A phenylalanine on one of the target's helices was the landmark of this site, its ring surrounded by several binder side chains. The target was a phosphoesterase from a Planctomycetota bacterium, possibly a single domain of it, and the binder was an 81-residue miniprotein. All structures and binding effects described here were inferred by computation, not observed in experiments.

Target sequence: MGQIIGVLSDSHGRWQRTRAAITALASRGATRFVHLGDVGSEQVLDMFAGLEATVVFGNCDDEKPLHRYADFLGIEIKHPVGVVKCGDKRIGVTHGHLPEAIDFLLGEHVDYLLSGHSHEAHDQRVGSTRCMNPGALDRARRFTVLLLEPETGAAEWIEVDECDAL

Starting binder sequence: MEREVIRIFREMIRDFLRRMRRGEVNFREFRKFLRRAYEFFERNVRSKEQERKIKRELFEFYRFMRRNGFFFNRRFFRFDQ

Predicted complex (target, then binder):
């Protein structure tokens, strides 16, 4: 019934792993994707071409050329912070390196606040907002992404291997 | 000159689609196409009108690709489904 979104972050140029992550999420029903930043390269953006996708850029991203390329590819950009809607749910998105963006989203009383940056998956409630991090696709003990159904709150962190990206 | 830019871009797409229908492309070739398309766009597109038309062509191209299962799914990157 409700849309399932795939949430990724902190690829740092790992386009093969990012593609494996997208494939894993799509095979589990994701039809919309959010990348929370530290994209790292245009090759990572290529993985989202033709998908319903939103990107935020992180502290490590060379934002201007990546913004220009993402825009050409037709990827929605919500930088440095934004709100996307999924049914009746408001989903705040930001990379996580700007405290003012976090404060803004909490003050908007979004249903979900999605962030990356720390490279650590987490799921915790702050007031009425569920704050979640999908984990990272680089520099982590395990590489994970988040499968989220916002209408129900169903969430699953998917560990990502590289084997399907070749 | 401006009409020529849109016509050339359409031909780039048509050429890729012909190769794809013959099973002659994989994801690496798709990425190469995106690079060539972006370089063409940056070099030749000078107006908001041209930009809108190019993006519409890309949107229709993506729609065709998706309808035929040629994105990140198992068909596109394996060509065996």
């Amino acid at each position: 019934m409700g849309q399932i979104i795939g949430v990724l972050s902190d690829s740092h140029g790992r386009w093969q792993r990012t593609r494996a992550a997208i494939t894993a999420l799509a095979s589990r029903g994701a039809t919309r994707f959010v990348h929370l930043g530290d994209v790292g390269s245009e090759q990572v953006l290529d993985m989202f071409a033709g998908l319903e996708a939103t990107v935020v850029f992180g502290n490590c991203d060379d934002e201007k050329p990546l913004h220009r390329y993402a825009d050409f590819l037709g990827i929605e950009i919500k930088h440095p912070v934004g709100v996307v809607k999924c049914g009746d749910k408001r989903i705040g998105v930001t990379h996580g390196h700007l405290p003012e963006a976090i404060d803004f989203l909490l003050g908007e009383h979004v249903d979900y606040l999605l962030s990356g940056h720390s490279h650590e998956a987490h799921d915790q409630r702050v007031g009425s907002t569920r704050c979640m991090n999908p984990g990272a696709l680089d520099r982590a003990r395990r590489f994970t992404v988040l499968l989220l159904e916002p209408e129900t709150g169903a969430a699953e962190w998917i560990e990502v291997d590289e084997c399907d990206a070749l | 000159m401006e009409r020529e830019v849109i016509r050339i871009f359409r031909e780039m797409i048509r050429d890729f689609l012909r190769r794809m229908r013959r099973g002659e492309v994989n994801f690496r070739e798709f990425r190469k196409f995106l690079r060539r398309a972006y370089e063409f766009f940056e070099r030749n597109v000078r107006s908001k009108e041209q930009e809108r038309k190019i993006k519409r062509e890309l949107f229709e191209f993506y729609r065709f690709m998706r309808r035929n299962g040629f994105f990140f799914n198992r068909r596109f990157f394996r060509f065996d489904q």

That phenylalanine was target F72. Around it sat binder A37, Y38 and F41 from the second helix and L58 from the third. Binder Y62 and R66, further along the third helix, met the target loop carrying A49 and G50, while the binder's phenylalanine-rich tail reached toward target R19 and A26. Both chains had an F72 and an E42, so the chain matters whenever those names appear. Each round altered the best design so far, called the parent.

Once Y to F at position 38 was introduced in round 1, the binder was predicted to be neither tighter nor weaker. The tyrosine had rested against target Y69 and F72, and phenylalanine did the same. The two differ only by a hydroxyl, so the ring probably did the useful work here. The starting design remained the parent.

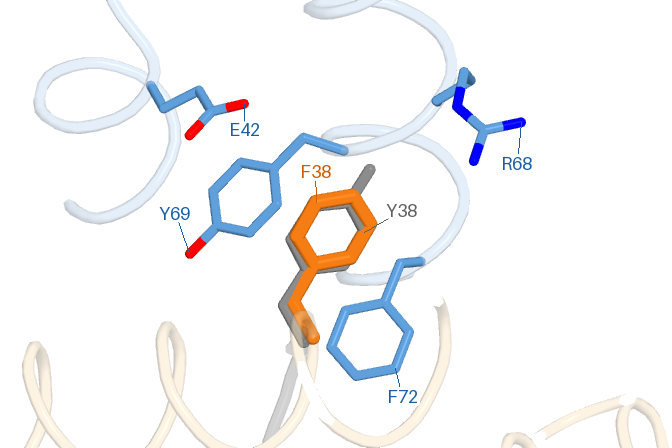
Y to F at binder position 38, with the old side chain in gray, the new one in orange, and target E42, R68, Y69 and F72 in blue. These views use one predicted model apiece and draw its polar contacts as dashes; only those that persist from model to model count as bonds in the text.

Round 2 combined Y to H at position 38, F to L at position 71 and F to S at position 72, and the modelled association deteriorated sharply. Histidine still reached target Y69 and F72, though with a smaller, more polar ring. In the tail, L71 kept target G50 but let go of A49, and S72 lost the phenylalanine's hold on target A26 and L51. The salt bridge from binder E42 to target R68 also disappeared. Reduced hydrophobic burial was a plausible cause, but no single change could be blamed, and none was kept.

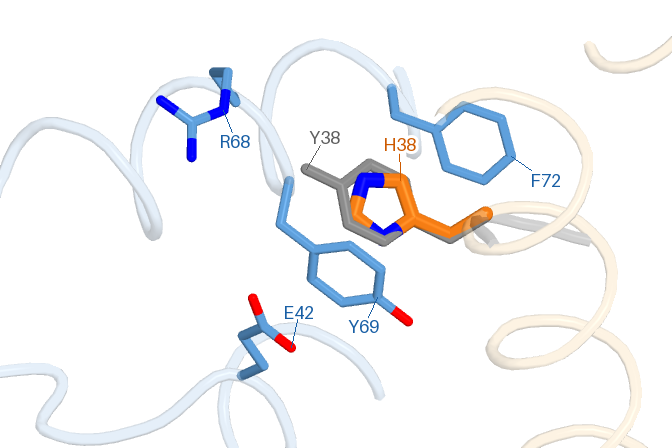
Y to H at binder position 38, shown with target E42, R68, Y69 and F72.

For the round 3 variant, with A to L at position 37, Y to R at position 62 and F to E at position 77, the predicted affinity declined. L37 touched target F72, as alanine had. R62 hydrogen-bonded to the backbone of target F72 and L73 and lay along L73 and G74, but gave up the tyrosine's contact with A49 and G50. E77 found no stable partner, whereas phenylalanine had leaned on target R19, so an opposite charge did not guarantee a salt bridge. The new polar contacts apparently failed to repay the lost nonpolar ones, and the parent stayed as it was.

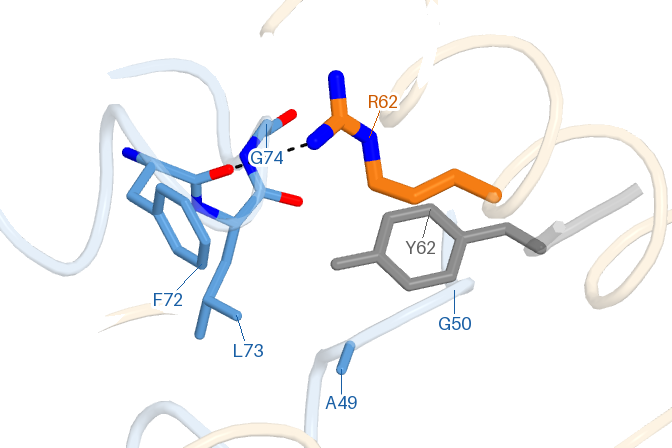
Y to R at binder position 62, shown with target A49, G50, F72, L73 and G74.

Round 4 made one change, Y to L at position 62, and the computed verdict was an improved binder. Tyrosine had covered target A49, G50 and L73 and hydrogen-bonded to the L73 backbone, while leucine touched only A49. Elsewhere, however, binder R66 settled against target G50 and L51, and binder F27 reached target W15. A smaller nonpolar side chain may have let the surfaces fit together more comfortably, which would make the lost hydrogen bond affordable. This variant became the parent.

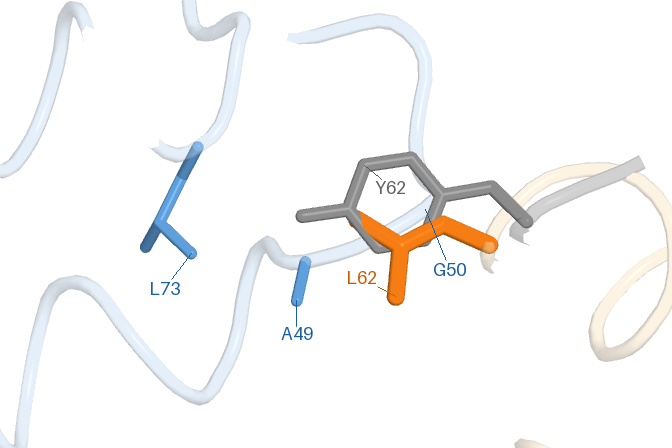
Y to L at binder position 62, shown with target A49, G50 and L73.

Once A to G at position 37, L to V at position 62 and R to Q at position 66 were introduced in round 5, the binder was predicted to be much weaker. G37 only grazed target F72, like the alanine in this parent. V62 touched target A49 and G50. Q66 kept target L51 and traded the arginine's G50 contact for a hydrogen bond to the A49 backbone. Binder F79 slipped off target R19, but the contacts did little to explain so large a drop. Glycine and valine both favor helices less than the residues they replaced, so the cost may have lain within the binder. All three changes were discarded.

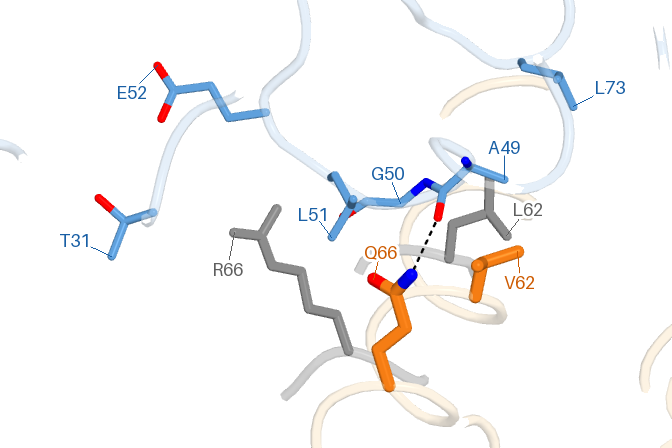
R to Q at binder position 66 and L to V at position 62, shown with target A49, G50, L51, E52 and L73.

With F to M at position 77 in round 6, the modelled association seemed to hold. Methionine lay against target R19, as phenylalanine had, and also reached L166, while binder F79 lost its own contact with R19. An arginine has a hydrocarbon stretch beneath its charged tip, and a flexible nonpolar chain could apparently cover it about as well as a ring. With no clear gain, the parent kept F77.

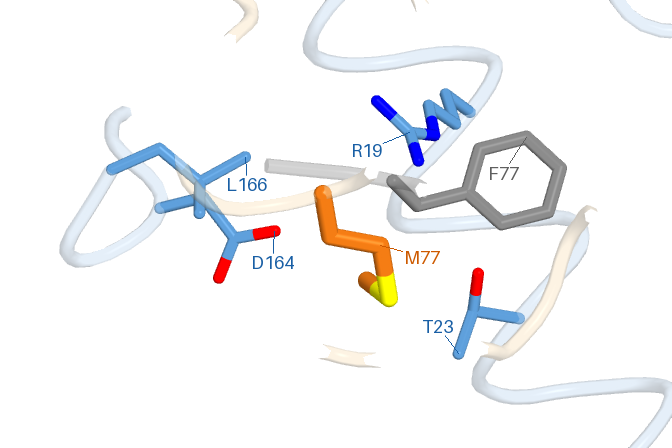
F to M at binder position 77, shown with target R19, T23, D164 and L166.

For the round 7 variant, R to K at position 35, the predicted affinity held steady. Arginine had formed a salt bridge with target E42, which the shorter lysine hardly reached, and binder F79 again left target R19. The bridge may have been worth little, as is common where water competes for the charges, or lysine may have preserved enough attraction from a distance. R35 was retained.

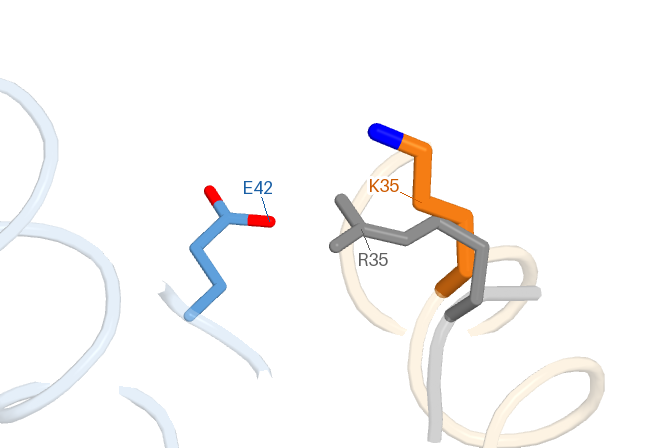
R to K at binder position 35, shown with target E42.

Round 8 brought L to H at position 62, F to Q at position 77 and F to I at position 79, and the prediction was a severely impaired binder. H62 touched target G50 as well as A49, but set a polar ring where leucine had been. Q77 stayed against target R19, while I79 lost the phenylalanine's contacts with target R19 and A165. The contact between position 79 and R19 had already vanished in two neutral rounds, so that loss alone was an unlikely explanation. Added polarity at 62 and 77 may have mattered, though the effects could not be separated. The parent was unchanged.

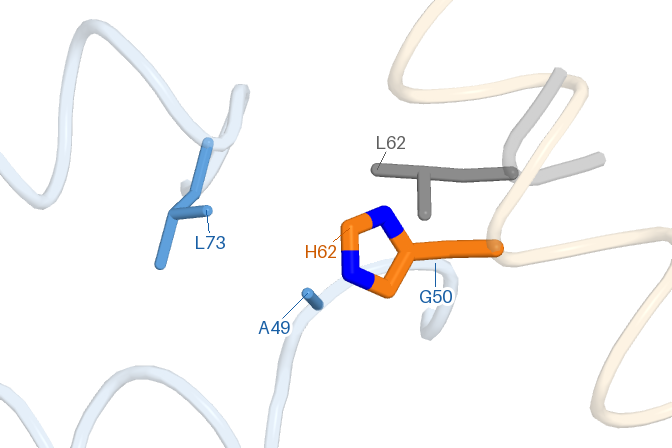
L to H at binder position 62, shown with target A49, G50 and L73.

Once K to V at position 55 was introduced in round 9, the binder was expected to bind about as tightly as the parent. Lysine had lain against target D71 and formed a salt bridge with it, whereas valine touched target F72. Binder F9 also reached that ring, binder F59 met target G50, and binder F79 left target R19. New nonpolar contact may have offset the missing charge pair. The change was not carried forward.

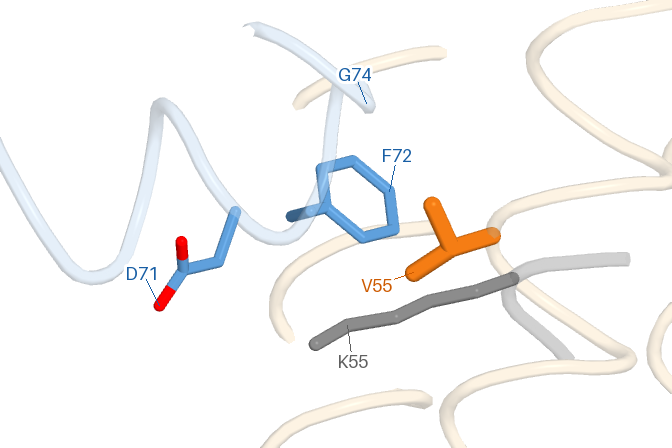
K to V at binder position 55, shown with target D71, F72 and G74.

With Y to W at position 38 in round 10, the computed association appeared to hold. The larger ring kept target Y69 and F72 and extended to R68. In this parent, then, there was room for tryptophan but no evident reward for its extra surface, and Y38 stayed.

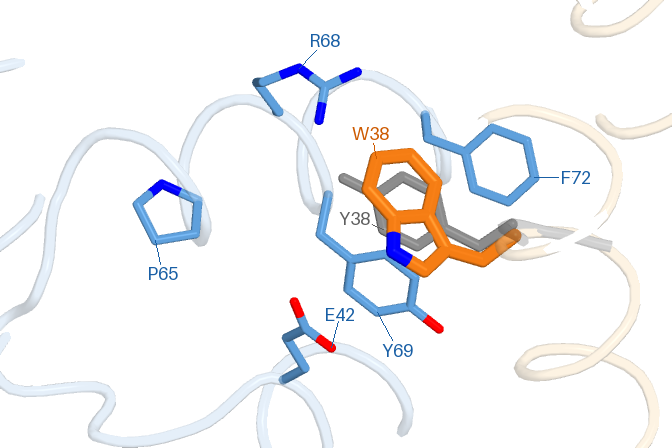
Y to W at binder position 38, shown with target E42, P65, R68, Y69 and F72.

For the round 11 variant, with R to G at position 31, L to Q at position 62 and F to Q at position 79, the predicted affinity declined. Arginine had stretched across target W15, D46 and M47, but glycine merely brushed D46. Q62 left target A49 for G50 and hydrogen-bonded to the L73 backbone, while Q79 lost hold of target R19 and A165. The binder shifted on the target, and the contacts that binder F27 and R66 had gained in round 4 disappeared. Removing a long side chain and putting glycine in a helix could both have contributed, but neither was tested alone. The variant was dropped.

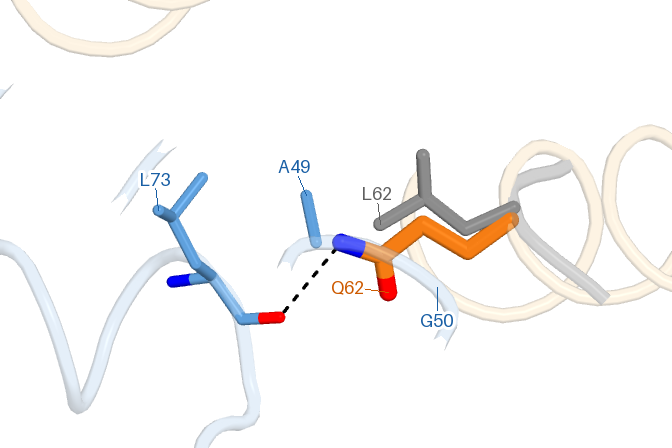
L to Q at binder position 62, shown with target A49, G50 and L73.

Round 12 combined F to Y at position 27, F to M at position 30 and F to Q at position 59, and the modelled verdict was an improved binder. Y27 kept the phenylalanine's contacts with target W15 and M47 and added a hydrogen bond to D46, a natural partner for its hydroxyl. M30 made no lasting contact, but F30 had only skimmed target A49. Q59 hydrogen-bonded to the backbone of target L73 from a position that had lacked a stable partner.

Nearby, binder R31 left target W15 to form a salt bridge with target E42 and a hydrogen bond with Y69. Binder F71 reached target D46, and binder F79 left R19. The gain plausibly came from polar bonds added with little sacrifice of packing, although credit belonged to the set. All three changes entered the new parent.

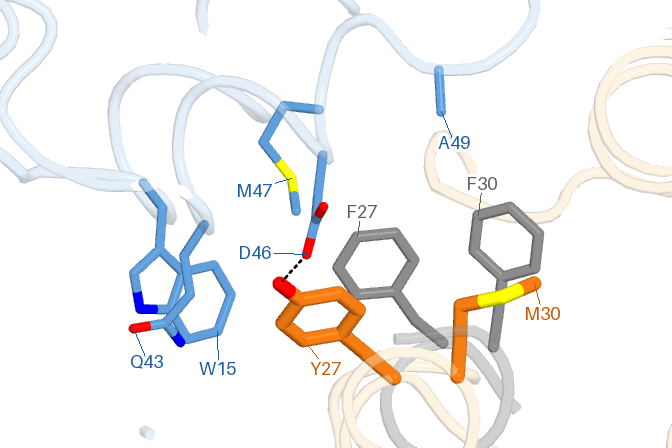
F to Y at binder position 27 and F to M at position 30, shown with target W15, Q43, D46, M47 and A49.

Once A to P at position 37 was introduced in round 13, the binder was predicted to be far weaker. Both residues made only glancing contact with target F72, yet binder Y38 lost the contact it had in this parent with target R68, and binder F71 lost target D46 and M47. Proline lacks the backbone amide hydrogen that a helix needs, so it probably distorted the helix carrying much of the interface. The parent kept A37.

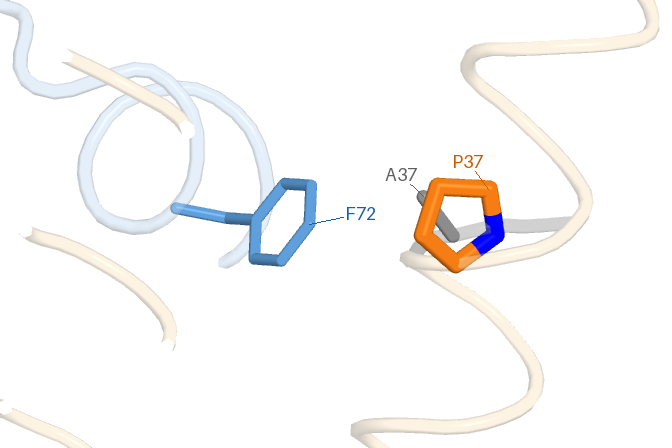
A to P at binder position 37, shown with target F72.

With Y to W at position 38, tried again on the newer parent in round 14, the predicted association deteriorated. Tyrosine already reached target R68, Y69 and F72 here, so tryptophan added no partner. Meanwhile binder Y27 lost its hydrogen bond and packing with target D46, and binder R31 gave up its bridge to target E42 and returned to W15. New contacts from binder K55 to target F72 and from binder Q59 to the target D71 backbone apparently did not compensate. The bulkier ring may have disturbed a polar network that the round 10 parent lacked, showing how the same change can depend on its background. Y38 was kept.

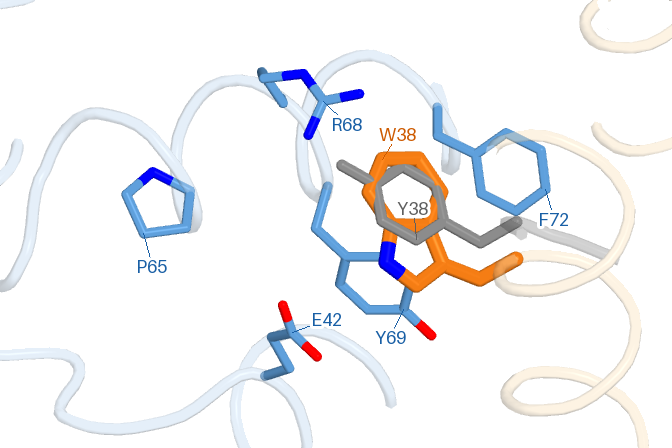
Y to W at binder position 38, shown with target E42, P65, R68, Y69 and F72.

For the round 15 variant, with F to L at position 33, R to K at position 63 and F to Y at position 77, the computed affinity held steady. Neither residue at position 33 engaged the target. K63 rested on target G50, which arginine had scarcely reached, and Y77 matched the phenylalanine's contacts with target W15, R19 and M47. Binder R74 gained target L166, while binder F71 lost target D46 and M47 and binder F79 lost W15. These conservative changes seemed to reshuffle the tail without net benefit, and none was adopted.

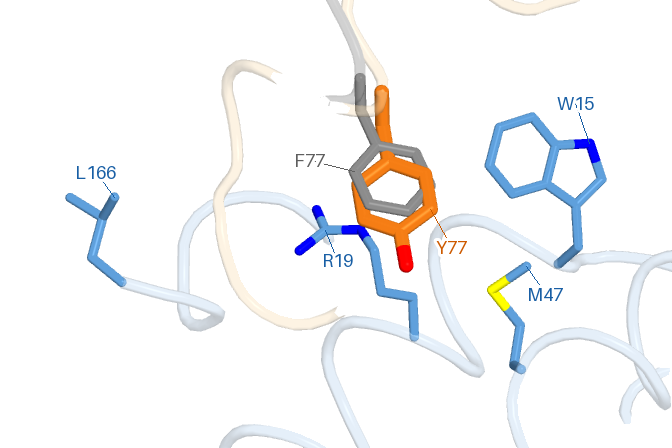
F to Y at binder position 77, shown with target W15, R19, M47 and L166.

The best design overall was the one from round 12, carrying Y to L at position 62, F to Y at position 27, F to M at position 30 and F to Q at position 59. It was predicted to bind far better than the starting design, and its interface was modelled with confidence.

Final binder sequence: MEREVIRIFREMIRDFLRRMRRGEVNYREMRKFLRRAYEFFERNVRSKEQERKIKRELQEFLRFMRRNGFFFNRRFFRFDQ

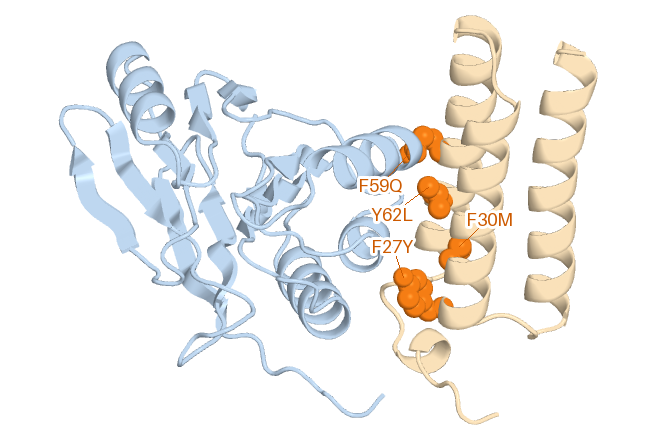
The whole final complex, with the target in pale blue, the binder in pale orange, and the side chains that differ from the start as orange spheres.

For this target, the predictions favored a nonpolar cradle around its F72, built from binder Y38, F41 and L58, with a tyrosine-sized ring at 38. Against target A49 they favored leucine at binder position 62, the one improvement traced to a single change, with R66 bonding to the nearby target backbone. They also favored a set of well-placed polar groups: binder Y27 on target D46, R31 linking target E42, D46 and Y69, and Q59 on the target L73 backbone. In the tail, the best design kept phenylalanines at 71, 72, 77 and 79 over the surface running from target W15, R19 and A26 to M47 and A49. Position 77 tolerated methionine or tyrosine, and the salt bridges from binder positions 35 and 55 each appeared replaceable.

The predictions argued most directly against proline at position 37, and against tryptophan at 38 once the polar network was in place. Glycine in the second helix, polar residues or valine at 62, and stripping aromatic rings from the tail in favor of polar side chains all accompanied predicted losses too, but only in combination with other changes, so those warnings were less certain.